# Fitting a three-helix minibinder to a helix-turn-helix DNA binding domain protein

The starting design is a 64-residue minibinder whose three helices lie against strands, loops and the N-terminal helix of its target, a helix-turn-helix DNA binding domain protein.

Target sequence: MLRDLIQHAGGLGAGVHFAPIHDEPDLLGYFLPNRRIIVVKLGLTSAQSRWVLAHECGHAFYHHRCSGMSANDAAERQANAYAARLLIDPREYARLEAINPDQHWLADEFGISVDGIFAYEAYCLTRLRGVTYTDARMGINQWAHRSVPA

Starting binder sequence: MDEQKKKYLREYLSLYERLLESDSPEEEAALNEELVEVYEKVPEEDYEEFFFAFPEMIRELLAE

Predicted starting complex, target first:
Amino acid sequence: MLRDLIQHAGGLGAGVHFAPIHDEPDLLGYFLPNRRIIVVKLGLTSAQSRWVLAHECGHAFYHHRCSGMSANDAAERQANAYAARLLIDPREYARLEAINPDQHWLADEFGISVDGIFAYEAYCLTRLRGVTYTDARMGINQWAHRSVPA
Amino acid sequence: MDEQKKKYLREYLSLYERLLESDSPEEEAALNEELVEVYEKVPEEDYEEFFFAFPEMIRELLAE
Repeated sequence: MLRDLIQHAGGLGAGVHFAPIHDEPDLLGYFLPNRRIIVVKLGLTSAQSRWVLAHECGHAFYHHRCSGMSANDAAERQANAYAARLLIDPREYARLEAINPDQHWLADEFGISVDGIFAYEAYCLTRLRGVTYTDARMGINQWAHRSVPA
Repeated sequence: MDEQKKKYLREYLSLYERLLESDSPEEEAALNEELVEVYEKVPEEDYEEFFFAFPEMIRELLAE
């Protein structure tokens, strides 16, 4: 799976590097916009690495000029939404969530950090739930039907 | 570049190329641990030069 994300980053014109990050214990990765290099922290689980790499691909896709150091601005929301859409197939999500809606179980099934499930539900489902889900149990299925690109 | 730095770069490149060929989560995890072990051998002063490189840059550095 990491190889597919490295290839995806290459399609965005970004190189991927794996390195320790010593001076910032909470920093798991970053994007260098001038060099177009993504750095992913070594020593993460495979699930964490997939989430971090997909998030930094979001910064590369949108050509963000800030590294991934701020979690509270629009650029970070865009990167999280991008990563969640990249890693989570809406049809698989709908199928799995119907079996078990537990967020940690879903994260394990997708092989990503639970932060990916949080981001998907916050940014990819909220619009569908706010529009169509009030009495229907088909919001996730409706999202999957409506959101399948050509 | 000194020969010890070249040795570390060759080890890193070899593991990275294995990562690019792997579709096994177990192999990904094992390769991640081996990459950590390579970095443990590298003096901290060399980290920045060493690790903003991805495979194409590493190959260029080794050819010099």

On the binder's first helix, Tyr12, Tyr16 and Leu19 meet the target strand running from Val16 to Phe18. On the second, Glu28 and Asn32 hydrogen-bond to the target's backbone, while Leu35, Val36 and Tyr39 gather around target Leu42. The third sets Tyr47 against target His22 and Phe51 against target His17.

Every structure and every change in binding described here is a computational prediction, unconfirmed by measurement.

## The third helix and the target's strands

Problem: Binder Phe52, in the third helix, only grazes target Leu32, Arg35 and Ile37. How does F52W compare with the starting design?

Solution: The mutation is computed to be favorable and is carried forward. Trp52 rests against those same target residues, probably because its larger indole ring spans a gap that phenylalanine leaves open.

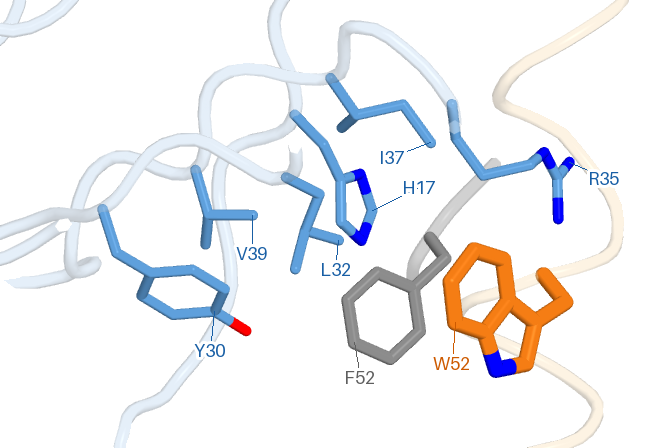
F52W near target Leu32, Arg35 and Ile37, with the old side chain in gray, the new one in orange and target residues in blue. The close-ups each come from a single predicted structure, whose polar contacts are dashed; the text follows the consensus of the predictions, so the two can differ.

Problem: Binder Trp52 now lies against target Leu32, Arg35 and Ile37. What follows from W52A?

Solution: This variant is computed to be unfavorable, so tryptophan stays. Ala52 keeps no lasting contact with the target, and the backbone of binder Pro25 loses a hydrogen bond to target Ser46. Taken together, the residues tried at position 52 suggest that reach matters here.

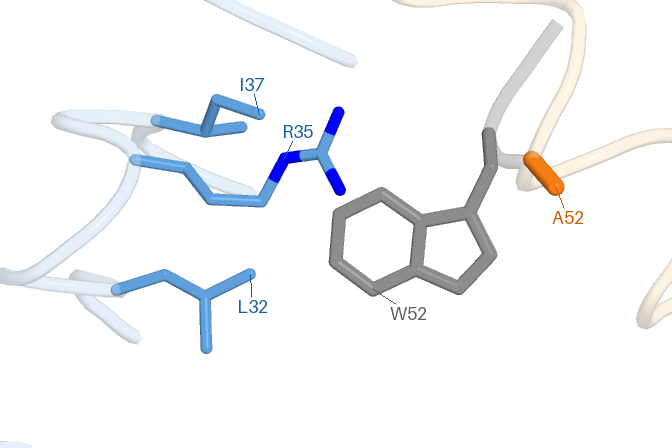
W52A beside target Leu32, Arg35 and Ile37.

Problem: One turn further along, binder Pro55 touches target Ile37. What does P55V do?

Solution: Valine is computed to be favorable and joins Trp52 in the best design so far. Val55 also touches target Ile37, while Trp52 gives up its contact with that residue. The contacts alone do not explain the gain. A branched side chain may fit the isoleucine better, or the helix may benefit from the backbone NH that proline lacks.

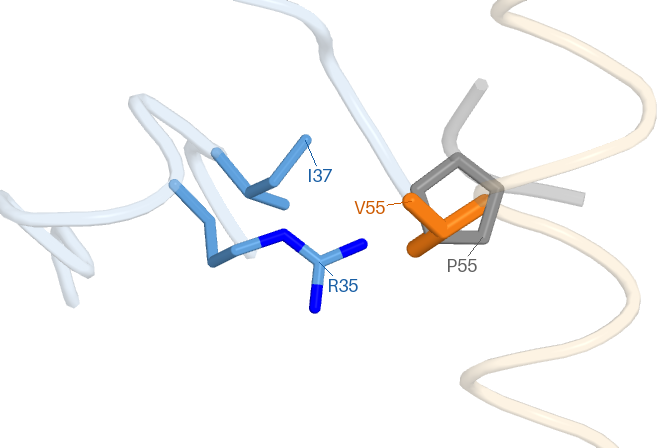
P55V with target Arg35 and Ile37.

## Around the target's N-terminus

Problem: Binder Glu28, in the second helix, lies against target Met1 and Leu2 and hydrogen-bonds to the Leu2 backbone. How does E28K fare?

Solution: It is computed to be strongly unfavorable and is dropped. The variant cannot be placed on the target with confidence, so its contacts are unknown. A plausible reason is that a carboxylate suits the exposed backbone NH groups at the start of a helix, whereas a positively charged lysine cannot accept their hydrogen bonds.

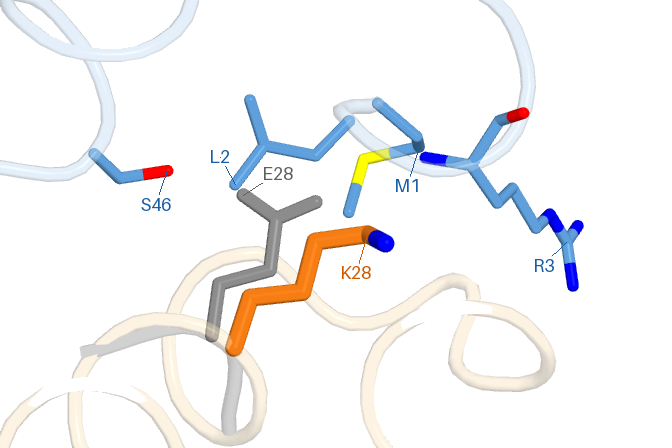
E28K laid onto the earlier design's pose, with target Met1, Leu2, Arg3 and Ser46.

Problem: At the end of the first helix, binder Glu21 brushes target Arg3. What is the effect of E21D?

Solution: Predicted binding is essentially unchanged, and Glu21 stays. Asp21 hydrogen-bonds to target Arg3 through its own backbone, as glutamate does in the starting design. Such a bond probably depends little on the length of the acidic side chain.

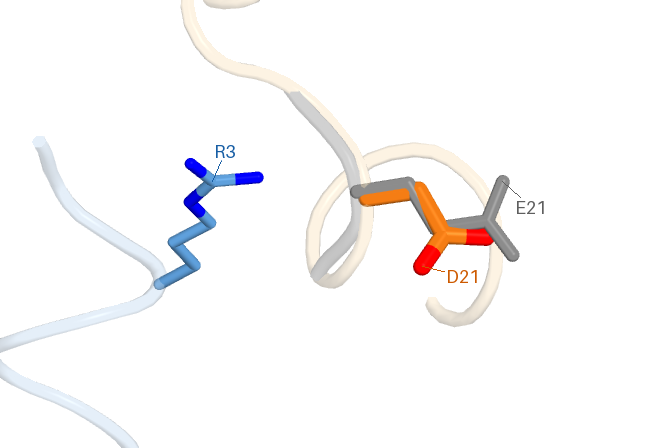
E21D next to target Arg3.

## The central strand and its surroundings

Problem: Binder Leu19, in the first helix, sits against the ring of target Phe18. What happens with L19S?

Solution: The change is computed to be unfavorable by a wide margin, and leucine is retained. Ser19 makes only a glancing contact with target Arg3, and binder Asn32 loses its hydrogen bond to the backbone of target Gly43. New packing by binder Tyr39, Trp52 and Ile58 does not compensate. Serine is probably too small and polar to cover the phenylalanine.

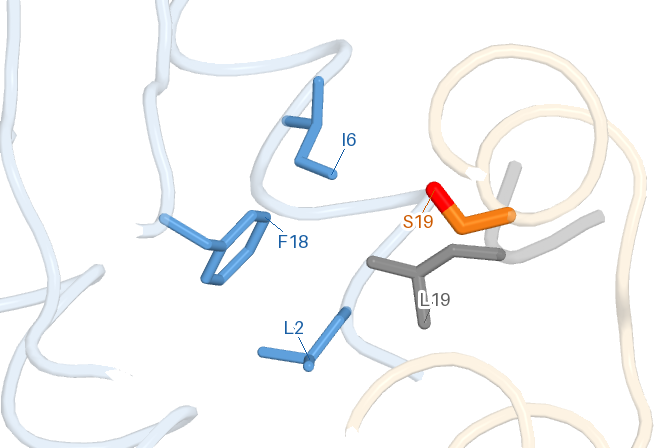
L19S among target Leu2, Ile6 and Phe18.

Problem: Binder Tyr39, in the second helix, hydrogen-bonds to target His17 and nestles against target Ala19, Pro20 and Leu42. How does Y39E compare with the best design so far?

Solution: Glutamate is computed to be highly unfavorable and is not adopted. The binder is modelled in a different pose, with Glu39 hydrogen-bonded to target Tyr62. The original site probably needs both the ring, to cover nonpolar surface, and the hydroxyl, to reach the histidine.

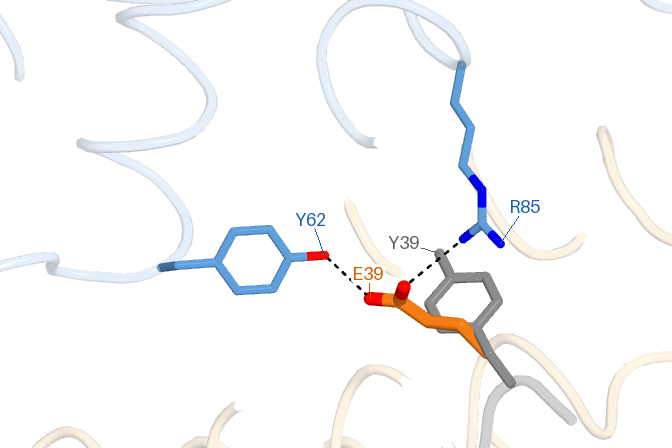
Y39E with target Tyr62 and Arg85, the earlier binder laid onto the variant's pose.

Problem: Back at the end of the first helix, binder Glu21 still has only a faint contact with target Arg3. What does E21F bring?

Solution: This mutation is computed to be unfavorable, so Glu21 remains. Phe21 scarcely reaches target Arg3, and binder Asn32 shifts its hydrogen bond from the backbone of target Gly43 to that of Leu44. Since aspartate is tolerated, a negative charge near the arginine may serve better than a nonpolar ring with little to lie against.

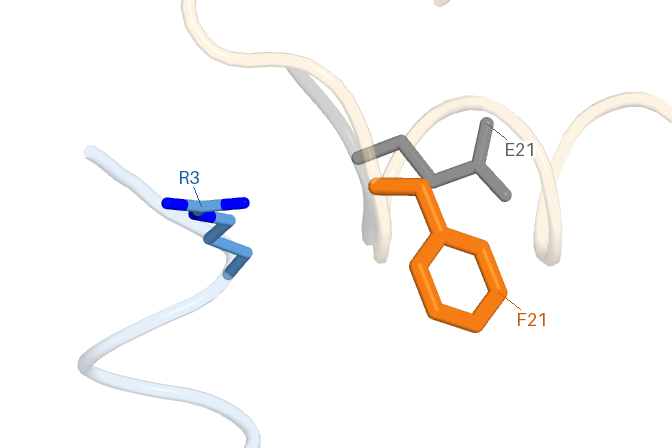
E21F next to target Arg3.

Problem: In the third helix, binder Phe51 covers target His17, Ala19 and Val39. What comes of F51Y?

Solution: The result is computed to be neutral, and Phe51 is kept. Tyr51 still meets target His17 and Ala19, but trades the Val39 contact for a hydrogen bond to target Tyr30. Binder Tyr39, Trp52 and Ile58 also gain packing, with no net benefit. The ring common to both residues seems to do most of the work.

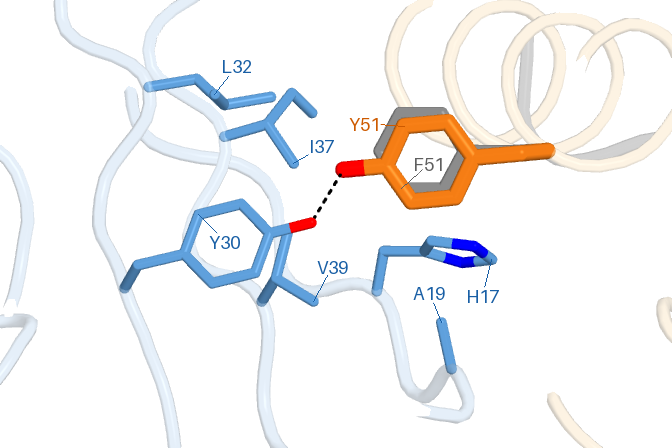
F51Y with target His17, Ala19, Tyr30 and Val39.

Problem: With binder Phe51 again on target His17, Ala19 and Val39, what comes of F51Q?

Solution: Glutamine is computed to be unfavorable and is set aside. Gln51 touches target His17 and hydrogen-bonds to target Tyr30, but leaves Ala19 and Val39. Tyrosine bonds to the same partner without a penalty, so the likely cost is the loss of a broad aromatic face.

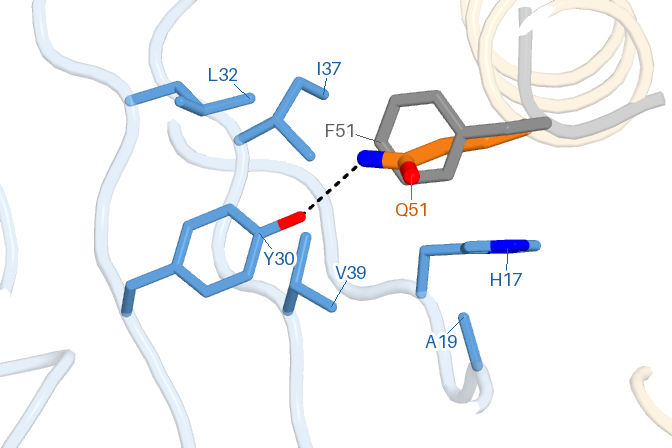
F51Q with target His17, Ala19, Tyr30 and Val39.

## The turn between the first two helices

Problem: Binder Pro25, at the start of the second helix, leans on target Met1. How does P25Q turn out?

Solution: It makes no appreciable difference to computed binding, and proline stays. Gln25 instead lies along target Arg50 and hydrogen-bonds to it. One peripheral contact appears to replace another of similar worth.

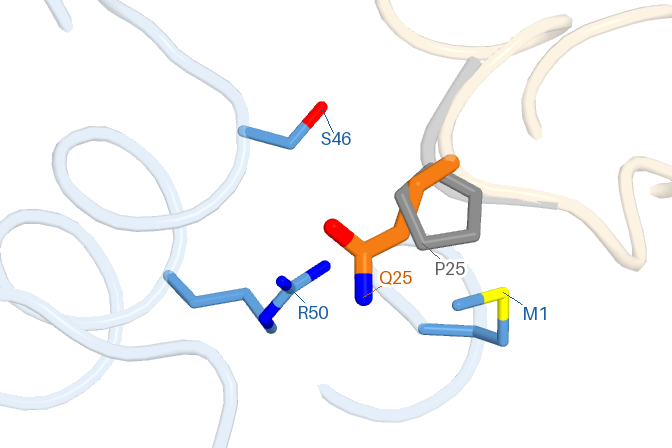
P25Q with target Met1, Ser46 and Arg50.

Problem: In the connecting loop, binder Ser22 lightly touches target Met1 and Arg3. What does S22D do?

Solution: The variant is computed to be unfavorable and is discarded. Asp22 touches the same residues just as lightly, but other contacts shift. Binder Tyr12 loses its hydrogen bond to target His17, binder Leu35 leaves target Leu42, and binder Asn32 switches from target Gly43 to Leu44. Binder Tyr16 gains packing with target Ile6, and binder Glu28 a salt bridge with target Arg50. The altered loop may seat the flanking helices less well.

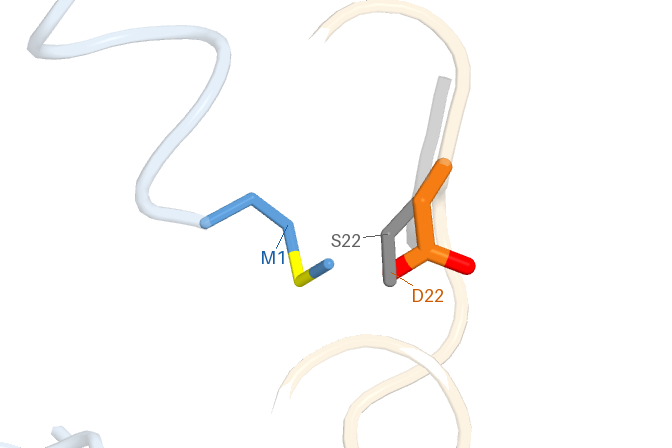
S22D near target Met1.

## Along the rim of the interface

Problem: Binder Arg59, in the third helix, has no persistent contact with the target. What is the effect of R59L?

Solution: Leucine is computed to be favorable and becomes part of the best design so far. Leu59 settles against target Ile37, the strand residue that binder Val55 touches. Contacts also form between binder Tyr39 and target His17, binder Trp52 and target Leu32, and binder Ile58 and target Gly15. These appear with L19S and F51Y too, so the nonpolar contact with Ile37 is the likelier cause. Removing a positive charge near target Arg35 may also help.

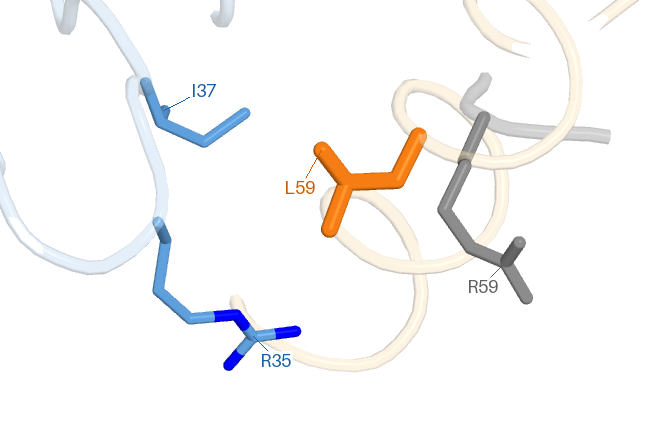
R59L with target Arg35 and Ile37.

Problem: Binder Ala29, in the second helix, just reaches target Ser46. How does A29N fare?

Solution: Predicted binding stays about level, and alanine is retained. Asn29 hydrogen-bonds to the backbone of target Ser46, and binder Glu28 also bonds to that serine. Target Arg3 gains a salt bridge with binder Asp23 but loses its bond to the backbone of binder Ser22. The new polar contacts may do little more than replace bonds to water.

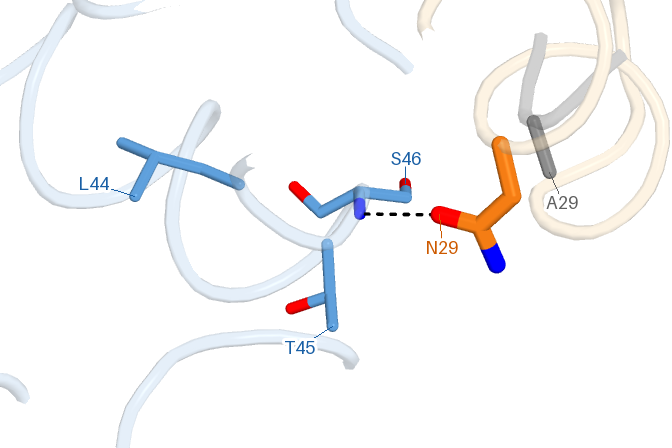
A29N beside target Leu44, Thr45 and Ser46.

Problem: Binder Glu44, at the start of the third helix, skims target His22. What happens with E44P?

Solution: The mutation is computed to be neutral and is not carried forward. Pro44 holds no regular contact with the target, while binder Glu28 gains a hydrogen bond to target Ser46. Proline is often tolerated in a helix's first turn, and the glutamate probably contributes little to the interface.

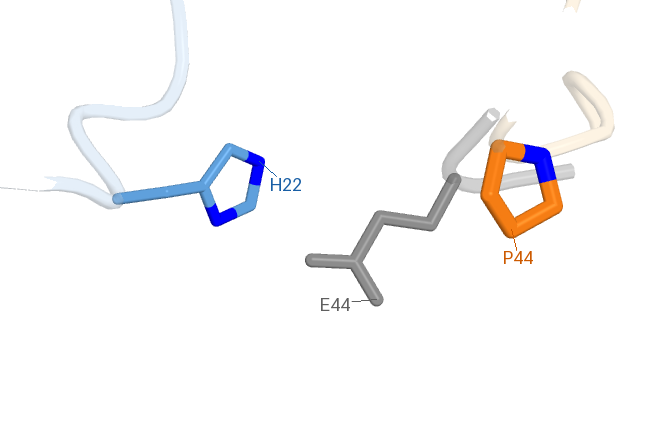
E44P near target His22.

Problem: Binder Phe54, in the third helix, rests on target His17. What follows from F54Y?

Solution: Computed binding is much the same, so Phe54 stays. Tyr54 keeps the contact with target His17, and its hydroxyl apparently finds no partner on the target. Binder Leu19 and Val55 gain contacts with target Ile6 and His17 respectively, and binder Glu28 forms a salt bridge with target Arg50, without a clear net effect.

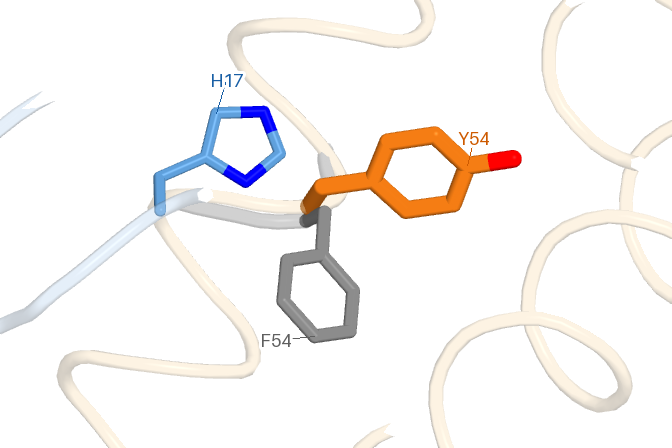
F54Y against target His17.

## The whole interface

The best design overall is F52W/P55V/R59L, which is computed to be far more favorable than the starting design.

Final binder sequence: MDEQKKKYLREYLSLYERLLESDSPEEEAALNEELVEVYEKVPEEDYEEFFWAFVEMILELLAE

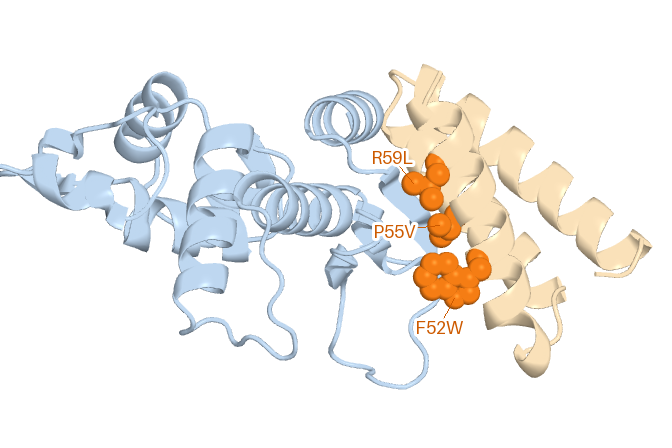
The final complex, with the target in pale blue, the binder in pale orange and the side chains of F52W/P55V/R59L as orange spheres.

The predictions favor a binder that covers the target's strands with aromatic and aliphatic side chains. Binder Leu19 on target Phe18, and binder Tyr39 between target His17 and Leu42, appear central. Position 51 favors an aromatic ring, either phenylalanine or tyrosine. The target patch of Leu32, Arg35 and Ile37 favors a large ring at binder position 52, with valine at 55 and leucine at 59. Binder Tyr12 and Tyr16 hydrogen-bond to the central strand's backbone, though no variant tests them.

Near the target's N-terminus, the predictions favor glutamate at binder position 28, an acidic residue at 21 and serine at 22. They weigh most heavily against lysine at 28, serine at 19 and glutamate at 39, and also against removing the rings at 51 and 52 or placing phenylalanine at 21 or aspartate at 22. Extra hydrogen bonds at the rim bring little predicted benefit compared with nonpolar side chains that fit the face of the target's strands.